Antibody Fv variants against a bacterial Sel1 repeat family protein

The target was a bacterial Sel1 repeat family protein: MKLQEFKKLLSASQPPQDFPLPLQALWYEAKGDWHHAHHLAQSAGDKAGAWVHAYLHRKEGDLSNAAYWYSRAGQTPPQSPLATEWEDITQALLQQHT

The starting Fv, numbered sequentially along each chain, was: VH: EVQLVQSGAEVKKPGSSVKVSCKASGGIFRDYAFSWVRQAPGQGLEWMGGINLYAELTNYAQKFQGRVTITADESTSTAYMELSSLRSEDTAVYYCARRGDSSGNKSGAYFSWGQGTLVTVSS VL: NFMLTQPHSVSESPGKTVTISCTRSSGNIGKYFVYWYQQRPGSAPTTVIYRNDKRPSGVPDRFSGSIDSSSNSASLTISGLKTEDEADYYCQSSHDGSFYLVFGGGTKLTVL

This is the structural model for those sequences.
Amino acid sequence: MKLQEFKKLLSASQPPQDFPLPLQALWYEAKGDWHHAHHLAQSAGDKAGAWVHAYLHRKEGDLSNAAYWYSRAGQTPPQSPLATEWEDITQALLQQHT
Amino acid sequence: EVQLVQSGAEVKKPGSSVKVSCKASGGIFRDYAFSWVRQAPGQGLEWMGGINLYAELTNYAQKFQGRVTITADESTSTAYMELSSLRSEDTAVYYCARRGDSSGNKSGAYFSWGQGTLVTVSS
Amino acid sequence: NFMLTQPHSVSESPGKTVTISCTRSSGNIGKYFVYWYQQRPGSAPTTVIYRNDKRPSGVPDRFSGSIDSSSNSASLTISGLKTEDEADYYCQSSHDGSFYLVFGGGTKLTVL
Repeated sequence: MKLQEFKKLLSASQPPQDFPLPLQALWYEAKGDWHHAHHLAQSAGDKAGAWVHAYLHRKEGDLSNAAYWYSRAGQTPPQSPLATEWEDITQALLQQHT
Repeated sequence: EVQLVQSGAEVKKPGSSVKVSCKASGGIFRDYAFSWVRQAPGQGLEWMGGINLYAELTNYAQKFQGRVTITADESTSTAYMELSSLRSEDTAVYYCARRGDSSGNKSGAYFSWGQGTLVTVSS
Repeated sequence: NFMLTQPHSVSESPGKTVTISCTRSSGNIGKYFVYWYQQRPGSAPTTVIYRNDKRPSGVPDRFSGSIDSSSNSASLTISGLKTEDEADYYCQSSHDGSFYLVFGGGTKLTVL
């Protein structure tokens, strides 16, 4: 699935339930539901979840907590805009989900 | 600091349309969601809709579905709200609101408000 | 769909403490962030509490927010009331995220 197809799923009332929890978290965050996104990312327990978790803390401005989760994800904290990071994470996770 | 500067007051006739602009400064325009909220004289705040550019998502309150169009122009850092088929009960102050700049600031998750735009609908 | 219910008005004397309630009609209030806005006559709203209990820079620490899950409500508390606190106060939450916003009906605070 491509990024633009994922964005079309944002018109639905819920994410595809067969998606990995980190992808579901990115769906909720794009809808403005940071709290639900955080819960799903935290519950995933893997590097993809840690990456989304880091993004969520960067978005809320908790940069020290974000740095912790970037390290857990094996990712360097980005200097790109938040919108660009959301797209980059989503695209990377969609490629892994194929 | 985030600043939202709205277009000036307008007087409109019933059945016409109005388009209110909201120019944002501070932060990266595409990173944030914009909301439009109106307030009729002596009344409370009423959410009309919003736009999220990076997700390409626009939402409208059911009450305004079909009459409101929310758009944005990244090149000018300006959000727009257009309300059509105006009625006298659409007389209100129209506000834009945006979450504050989160870069380097833990408090960036709260709304900053424009100054408001009075739209008067009378025959 | 849900509603946020606030008292229509509250009043208290300078130096005293007032609490303004915000009750959510359905769903768990603790699941989504609550925001509080102050609006003085003729002015745009300004944020006084965000994400349940946090204050923007420049908001006095006599303003505080809290969540009570047992009553499914949020509260704005203003201690050491000053005459400049006289304003309308609105709570705000969301359905399925902050992108779709719901406002309380507003509370007129009078400081006598």

All complexes were modeled, so the structures and binding outcomes are predictions, not measurements.

Trial 1. Heavy-chain N52I+L57I placed two isoleucines in CDR-H2. The starting design had no reliable pose from which to read the old contacts. Predicted affinity fell, and the starting design remained the current lead. The variant could not be placed reliably either, so contacts did not explain the decline.

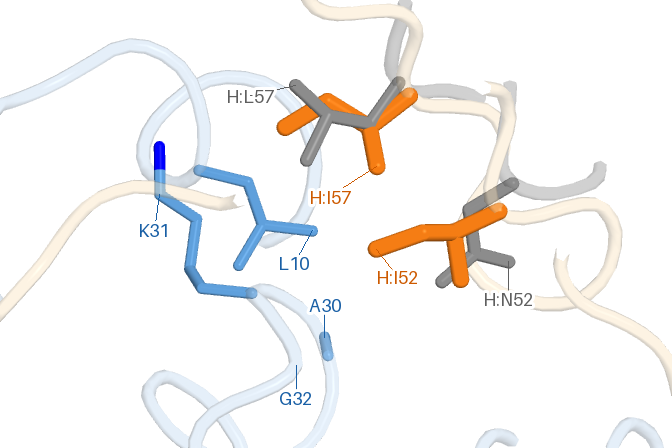
Heavy-chain N52I+L57I near target Leu10, Ala30, Lys31 and Gly32, with old side chains gray, new ones orange and target residues blue. Here and below, any dashes link polar atoms that lie close in one sampled model; some don't hold up in repeat predictions, and the text doesn't count them.

Trial 2. Heavy-chain S107G in CDR-H3 was combined with light-chain H95D+D96T in CDR-L3, again with no old contacts to consult. Predicted affinity rose sharply, and the variant became the current lead, now with a defined pose. Light-chain Asp95 and Thr96 grazed target Asp33, Thr96 also reached target His36, and heavy-chain Gly107 made no lasting contact. Removing a negative charge at position 96 may have eased repulsion from Asp33, although another arrived next door, and glycine may have let CDR-H3 settle. No single swap could be credited.

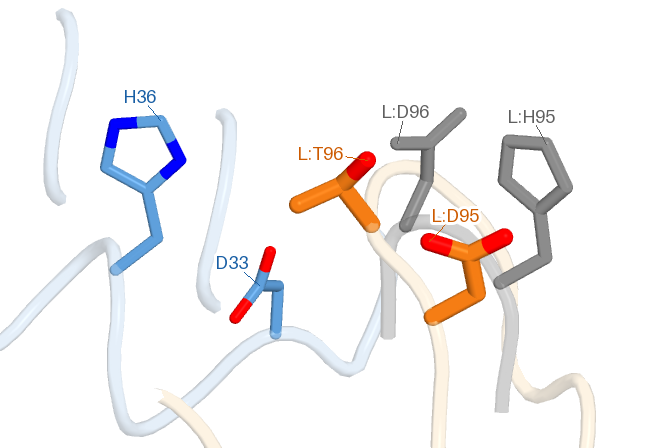
Light-chain H95D+D96T beside target Asp33 and His36.

Trial 3. Heavy-chain R30I+N105R was paired with light-chain G30Y. In CDR-H1, Arg30 had formed a salt bridge with target Glu87 and rested on Ala83, though close to the like-charged Lys7. Asn105 in CDR-H3 had brushed target Gly61 and Leu63, and Gly30 in CDR-L1 had brushed target His35. The variant came out far behind in the prediction and had no dependable pose. Loss of the salt bridge was one plausible cause, and crowding by the two larger residues another.

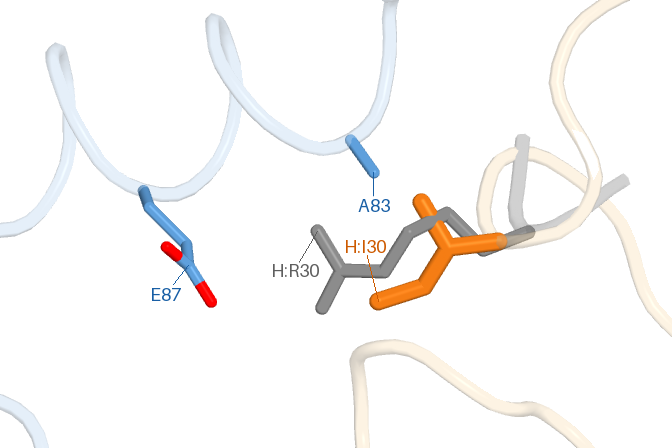
Heavy-chain R30I beside target Ala83 and Glu87.

Trial 4. Light-chain K31G+F99T shortened two side chains. Lys31 in CDR-L1 had lain against target His35 and made a backbone hydrogen bond to it. Phe99 in CDR-L3 had packed against target Lys31, with a hydrogen bond between their backbones. Predicted affinity fell steeply, and neither swap was kept. The pose became uncertain, perhaps because packing was reduced in both loops while glycine loosened CDR-L1.

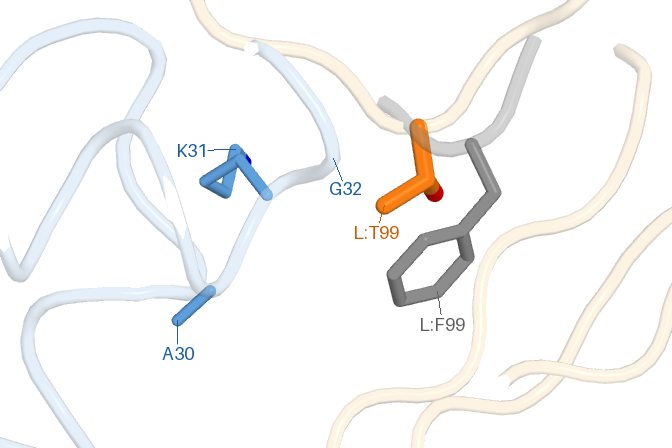
Light-chain F99T near target Ala30, Lys31 and Gly32.

Trial 5. Heavy-chain I28L+E56D and light-chain S98T each preserved the side chain's chemical class. Ile28 in CDR-H1 had contacted target Pro81, Glu56 in CDR-H2 had formed a salt bridge with target Lys7, and Ser98 in CDR-L3 had skimmed target Lys31 and Gly32. The prediction put the variant far behind the current lead. No clear binding mode emerged. Aspartate is one methylene shorter than glutamate and may have reached Lys7 poorly, though altered branching at the other sites could also have mattered.

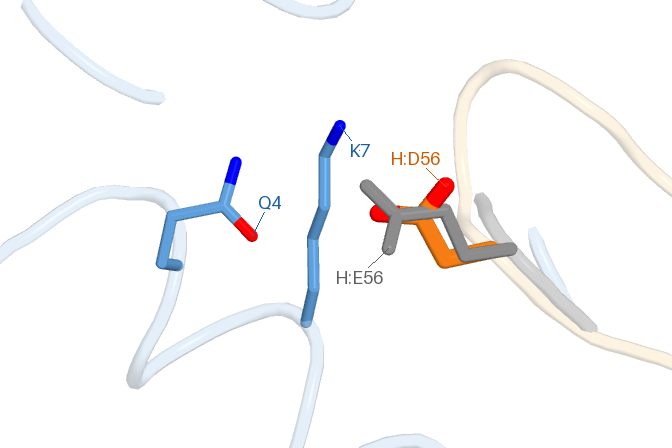
Heavy-chain E56D beside target Gln4 and Lys7.

Trial 6. Light-chain K31S+Y32R altered adjacent CDR-L1 residues. Lys31 had held target His35 through packing and a backbone hydrogen bond, while Tyr32 had only grazed target Asp33 and His35. The pair came out ahead in the prediction and was carried forward. Ser31 kept the backbone bond without the packing, and Arg32 lay against target Asp33 in a salt bridge. That charge pair may have helped, but so may the removal of the lysine or the bulky tyrosine.

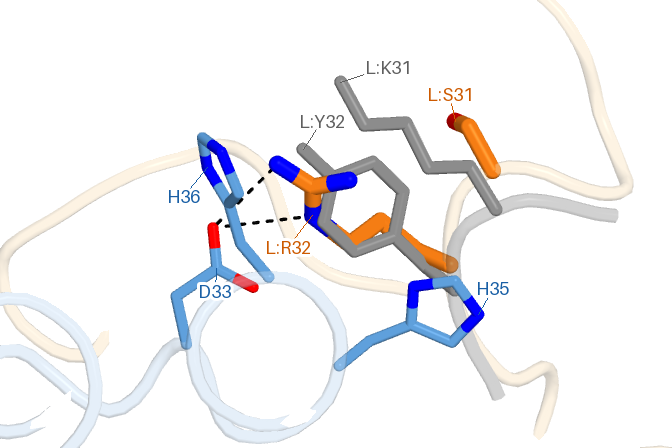
Light-chain K31S+Y32R with target Asp33, His35 and His36.

Trial 7. Heavy-chain N52F accompanied light-chain S98D. Asn52 in CDR-H2 had hydrogen-bonded to the backbone of target Ala30, and Ser98 had made marginal contact with target Lys31. A large fall in predicted affinity left the current lead in place. The variant lacked a trustworthy pose. A phenylalanine side chain, like the isoleucine in trial 1, cannot supply that hydrogen bond, which may have contributed to both results.

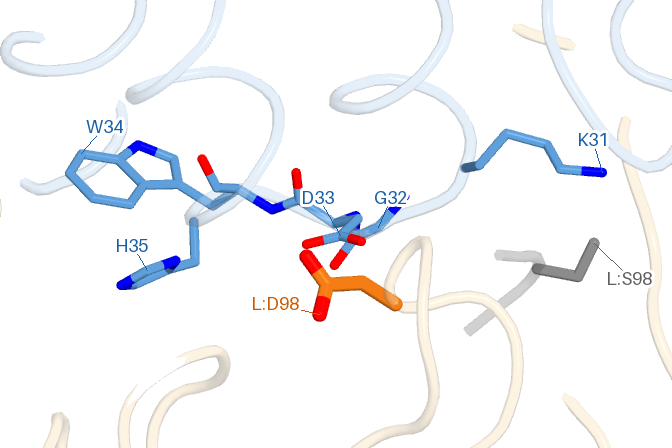
Light-chain S98D, superimposed on the earlier design's pose, with target Lys31 through His35.

Trial 8. Heavy-chain E56D was combined with light-chain R51H in CDR-L2. Glu56 had paired with target Lys7 and hydrogen-bonded to Gln4, while Arg51 had rested against target Trp34. This variant came out far behind in the prediction and could not be docked with confidence. Both replacements were shorter, so lost reach was a reasonable inference. E56D had now featured in two large declines, though never alone.

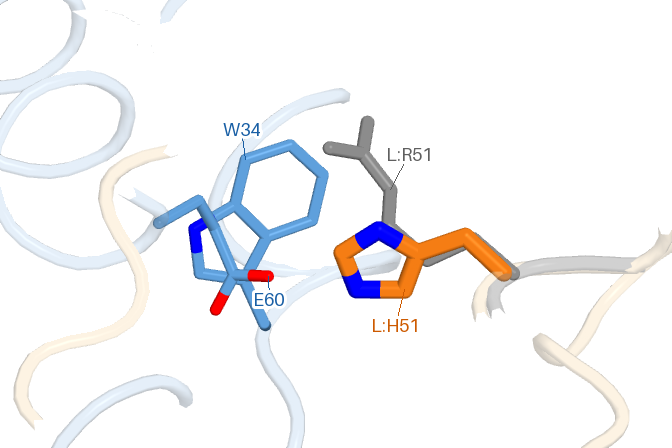
Light-chain R51H, superimposed on the earlier design's pose, with target Trp34 and Glu60.

Trial 9. Heavy-chain R30V+Y54Q+N105H changed all three heavy-chain loops. Tyr54 in CDR-H2 had hydrogen-bonded to target Glu29 and Lys59, made a backbone bond to Lys7, and packed among Ala30, Ala83 and Trp86. Arg30 had paired with target Glu87, and Asn105 had skimmed target Glu60 and Gly61. Predicted affinity fell a long way, and the swaps were discarded. New contacts could not be assigned. Glutamine probably could not fill the space of the aromatic ring, and valine offered Glu87 no charge.

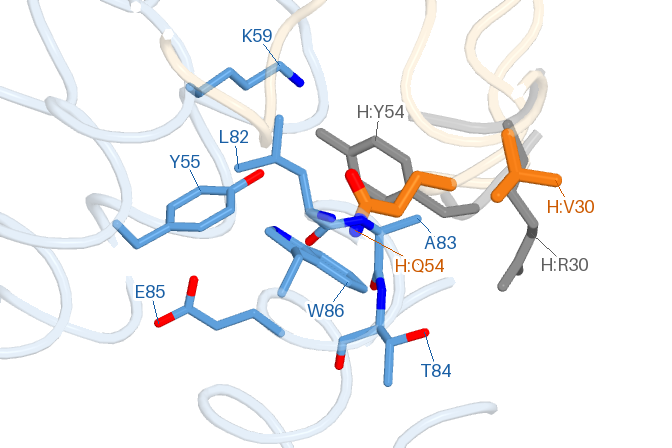
Heavy-chain R30V+Y54Q, superimposed on the earlier design's pose, near target Tyr55, Lys59, Ala83 and Trp86.

Trial 10. Heavy-chain Y32M+A55G modified CDR-H1 and CDR-H2. Tyr32 had lain against target Lys59 and Leu82 and hydrogen-bonded to the Lys59 backbone. Ala55 had lightly touched target Lys7, Leu10 and Ala30. In the prediction, the variant finished far behind the current lead, with its placement unresolved. Methionine lacks tyrosine's ring and hydroxyl, and glycine may have loosened the loop carrying heavy-chain Tyr54.

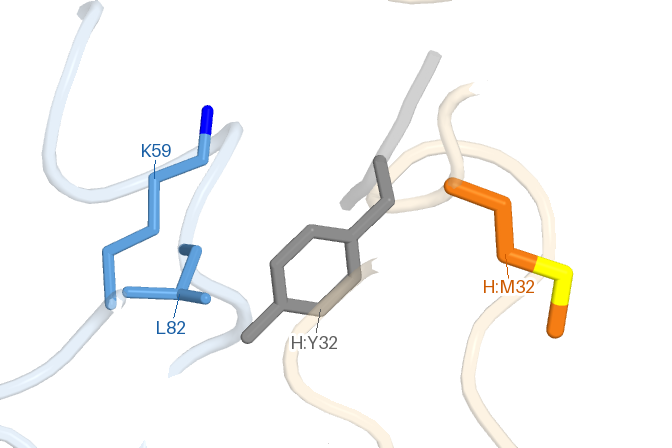
Heavy-chain Y32M beside target Lys59 and Leu82.

Trial 11. Heavy-chain A109L in CDR-H3 was joined by light-chain R32A. Ala109 had grazed target Glu60, and Arg32 had formed the salt bridge with target Asp33. Predicted affinity was essentially unchanged, so the current lead stayed. Leu109 packed against Glu60, whereas Ala32 had no persistent contact. Elsewhere, light-chain Thr96 gained packing on target His36, and light-chain Phe99 lost its backbone bond to target Lys31. Either the salt bridge was worth little or the new packing offset its loss.

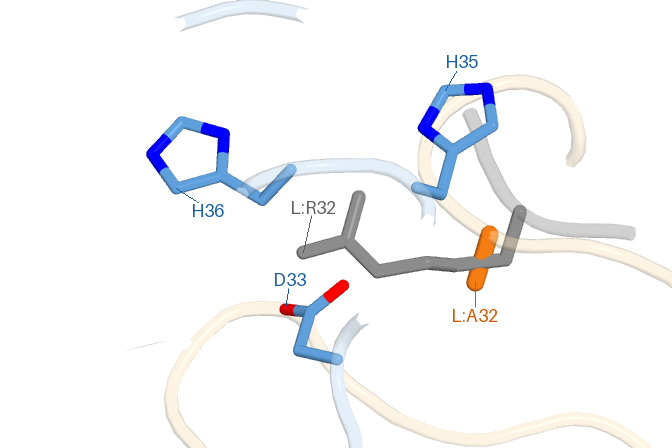
Light-chain R32A with target Asp33, His35 and His36.

Trial 12. Heavy-chain N105G was paired with light-chain R32N. Asn105 had made only glancing contact with target Glu60 and Gly61, while Arg32 had been paired with target Asp33. Predicted affinity rose by a large margin, and both swaps entered the current lead. Gly105 had no steady contact, and Asn32 merely brushed target Asp33 and His35. Light-chain Thr96 and Phe99 showed the same gain and loss as in trial 11, so contacts did not explain the rise. Glycine may have allowed a more favorable CDR-H3 conformation, but it was not tested alone.

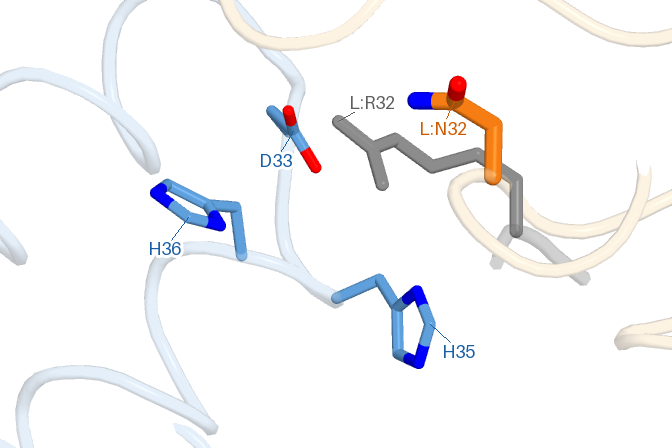
Light-chain R32N with target Asp33, His35 and His36.

Trial 13. The swaps were heavy-chain D31T+Y54L+G107I. Asp31 in CDR-H1 had hydrogen-bonded to the backbone of target Leu82 and Ala83, packed against Pro81 and Leu82, and made a backbone bond to Lys59. Tyr54 had occupied its site beside target Trp86, and Gly107 had skimmed target Glu60. The variant came out far behind in the prediction, without a credible pose. Aspartate suits the exposed backbone amides at the start of a helix, a role threonine may have filled poorly here. Losing the aromatic ring or the flexible glycine could also have been costly.

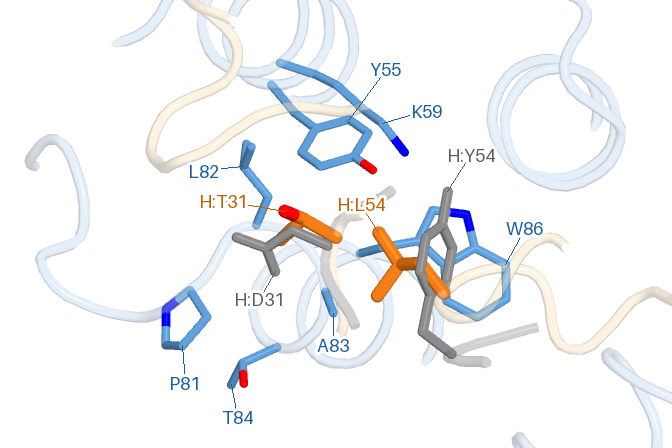
Heavy-chain D31T+Y54L, superimposed on the earlier design's pose, near target Lys59, Pro81, Leu82, Ala83 and Trp86.

Trial 14. Heavy-chain A109S was combined with light-chain S31T+F33I. Ala109 had grazed target Glu60. In CDR-L1, Ser31 had made a backbone bond to target His35, and Phe33 had packed against target Trp34 and His35. Predicted affinity fell sharply, and the current lead was retained. Ser109 gained a hydrogen bond to the Glu60 backbone, but Thr31 lost the bond to His35, and Ile33 packed on His35 alone. The weakened CDR-L1 hold on these two target rings probably outweighed the added bond.

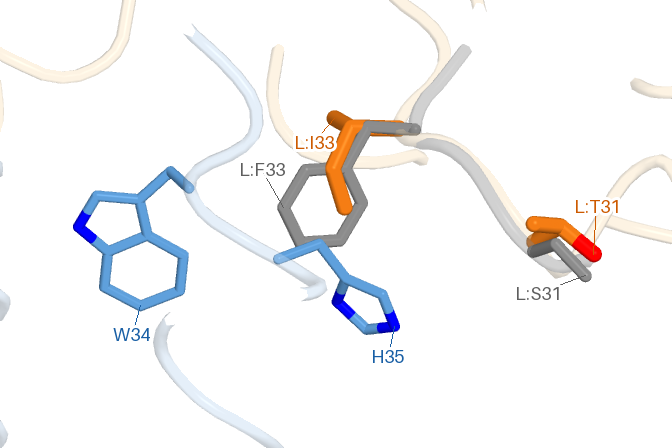
Light-chain S31T+F33I beside target Trp34 and His35.

Trial 15. Heavy-chain A55Y+G108R enlarged two small residues. Ala55 in CDR-H2 had sat at the edge of target Lys7, Leu10 and Ala30, and Gly108 in CDR-H3 had just reached target Lys59 and Glu60. The prediction placed the variant far behind and gave it no settled orientation. The light contacts may have marked tight spaces with little room for large side chains.

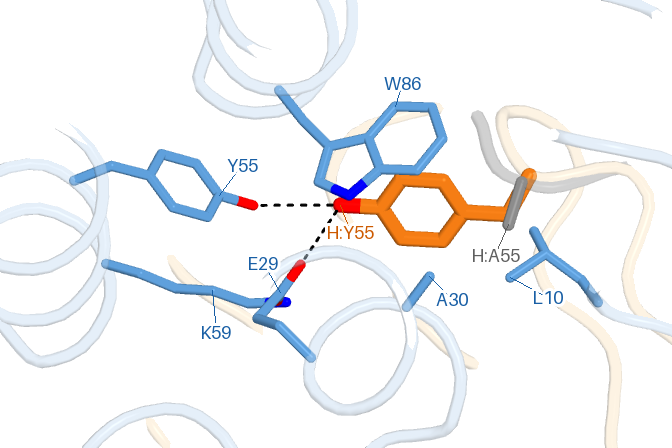
Heavy-chain A55Y near target Leu10, Glu29, Ala30, Tyr55, Lys59 and Trp86.

Trial 16. Heavy-chain Y54F removed a hydroxyl, and light-chain T96D restored the starting aspartate. Tyr54 had hydrogen-bonded to target Glu29 and Lys59, and Thr96 had rested on target His36. Predicted affinity fell steeply, and neither swap was adopted. The pose was too uncertain to read. Phenylalanine could not make the hydroxyl's bonds, and Asp96 may have been repelled by target Asp33, in keeping with trial 2. The two effects could not be separated.

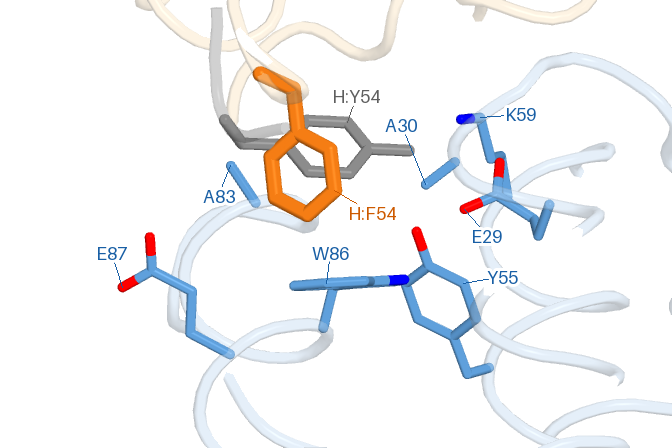
Heavy-chain Y54F among target Glu29, Ala30, Lys59, Ala83 and Trp86.

Trial 17. Heavy-chain K106G accompanied light-chain F99N. Lys106 in CDR-H3 had formed a salt bridge with target Asp62, while Phe99 by now only brushed target Lys31. The variant came out about level in the prediction and did not replace the current lead. Gly106 skimmed target Glu60 and Gly61, and Asn99 kept the faint contact with target Lys31. The salt bridge appeared dispensable, although added loop flexibility or the light-chain swap may have compensated.

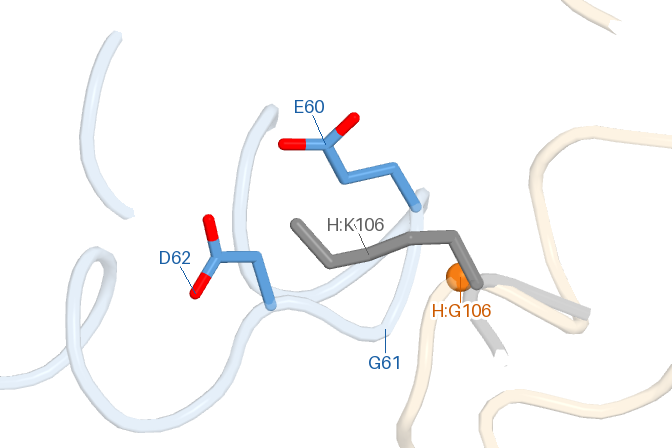
Heavy-chain K106G with target Glu60, Gly61 and Asp62.

The best design in the series was that of trial 12, which had a confidently modeled interface and came out far ahead of the start in the prediction. It differed from the start by heavy-chain N105G+S107G and light-chain K31S+Y32N+H95D+D96T, giving: VH: EVQLVQSGAEVKKPGSSVKVSCKASGGIFRDYAFSWVRQAPGQGLEWMGGINLYAELTNYAQKFQGRVTITADESTSTAYMELSSLRSEDTAVYYCARRGDSSGGKGGAYFSWGQGTLVTVSS VL: NFMLTQPHSVSESPGKTVTISCTRSSGNIGSNFVYWYQQRPGSAPTTVIYRNDKRPSGVPDRFSGSIDSSSNSASLTISGLKTEDEADYYCQSSDTGSFYLVFGGGTKLTVL

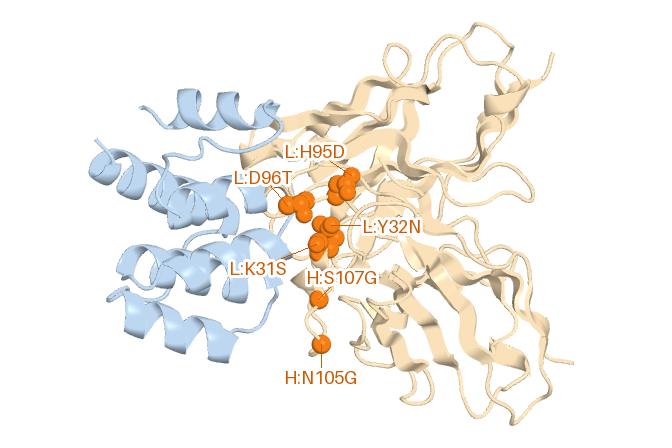
The whole final complex, with the target pale blue, the binder pale orange and side chains that differ from the start as orange spheres.

Against this target, the predictions favored an interface carried largely by CDR-H1 and CDR-H2, although the grouped swaps leave individual preferences as inferences. Heavy-chain Tyr54 supplied a ring for target Ala30, Ala83 and Trp86 and a hydroxyl for target Glu29 and Lys59. Heavy-chain Asp31, Tyr32 and Asn52 offered polar groups to the target backbone. Long, charged side chains at heavy-chain Arg30 and Glu56 met target Glu87 and Lys7, respectively. Aliphatic heavy-chain Ile28 covered target Pro81, and heavy-chain Leu57 covered target Leu10 and Lys31.

On the light chain, the predictions favored aromatic Phe33 against target Trp34 and His35, and a long, positive Arg51, which in the final model reached target Trp34 and Glu60. They also favored an uncharged Thr96 on target His36, with backbone bonds from light-chain Ser31 and Gly97 to target His35 and Asp33, respectively.

Small residues were preferred at heavy-chain 55, 105, 107 and 108, with glycine at the last three. The changes to avoid, by these predictions, were adding bulk at those sites, shortening heavy-chain Arg30 or Glu56, stripping rings or hydroxyls from the closely packed aromatics, and placing aspartate at light-chain 96. Salt bridges to target Asp33 and Asp62 appeared optional, since variants lacking them held or raised predicted affinity.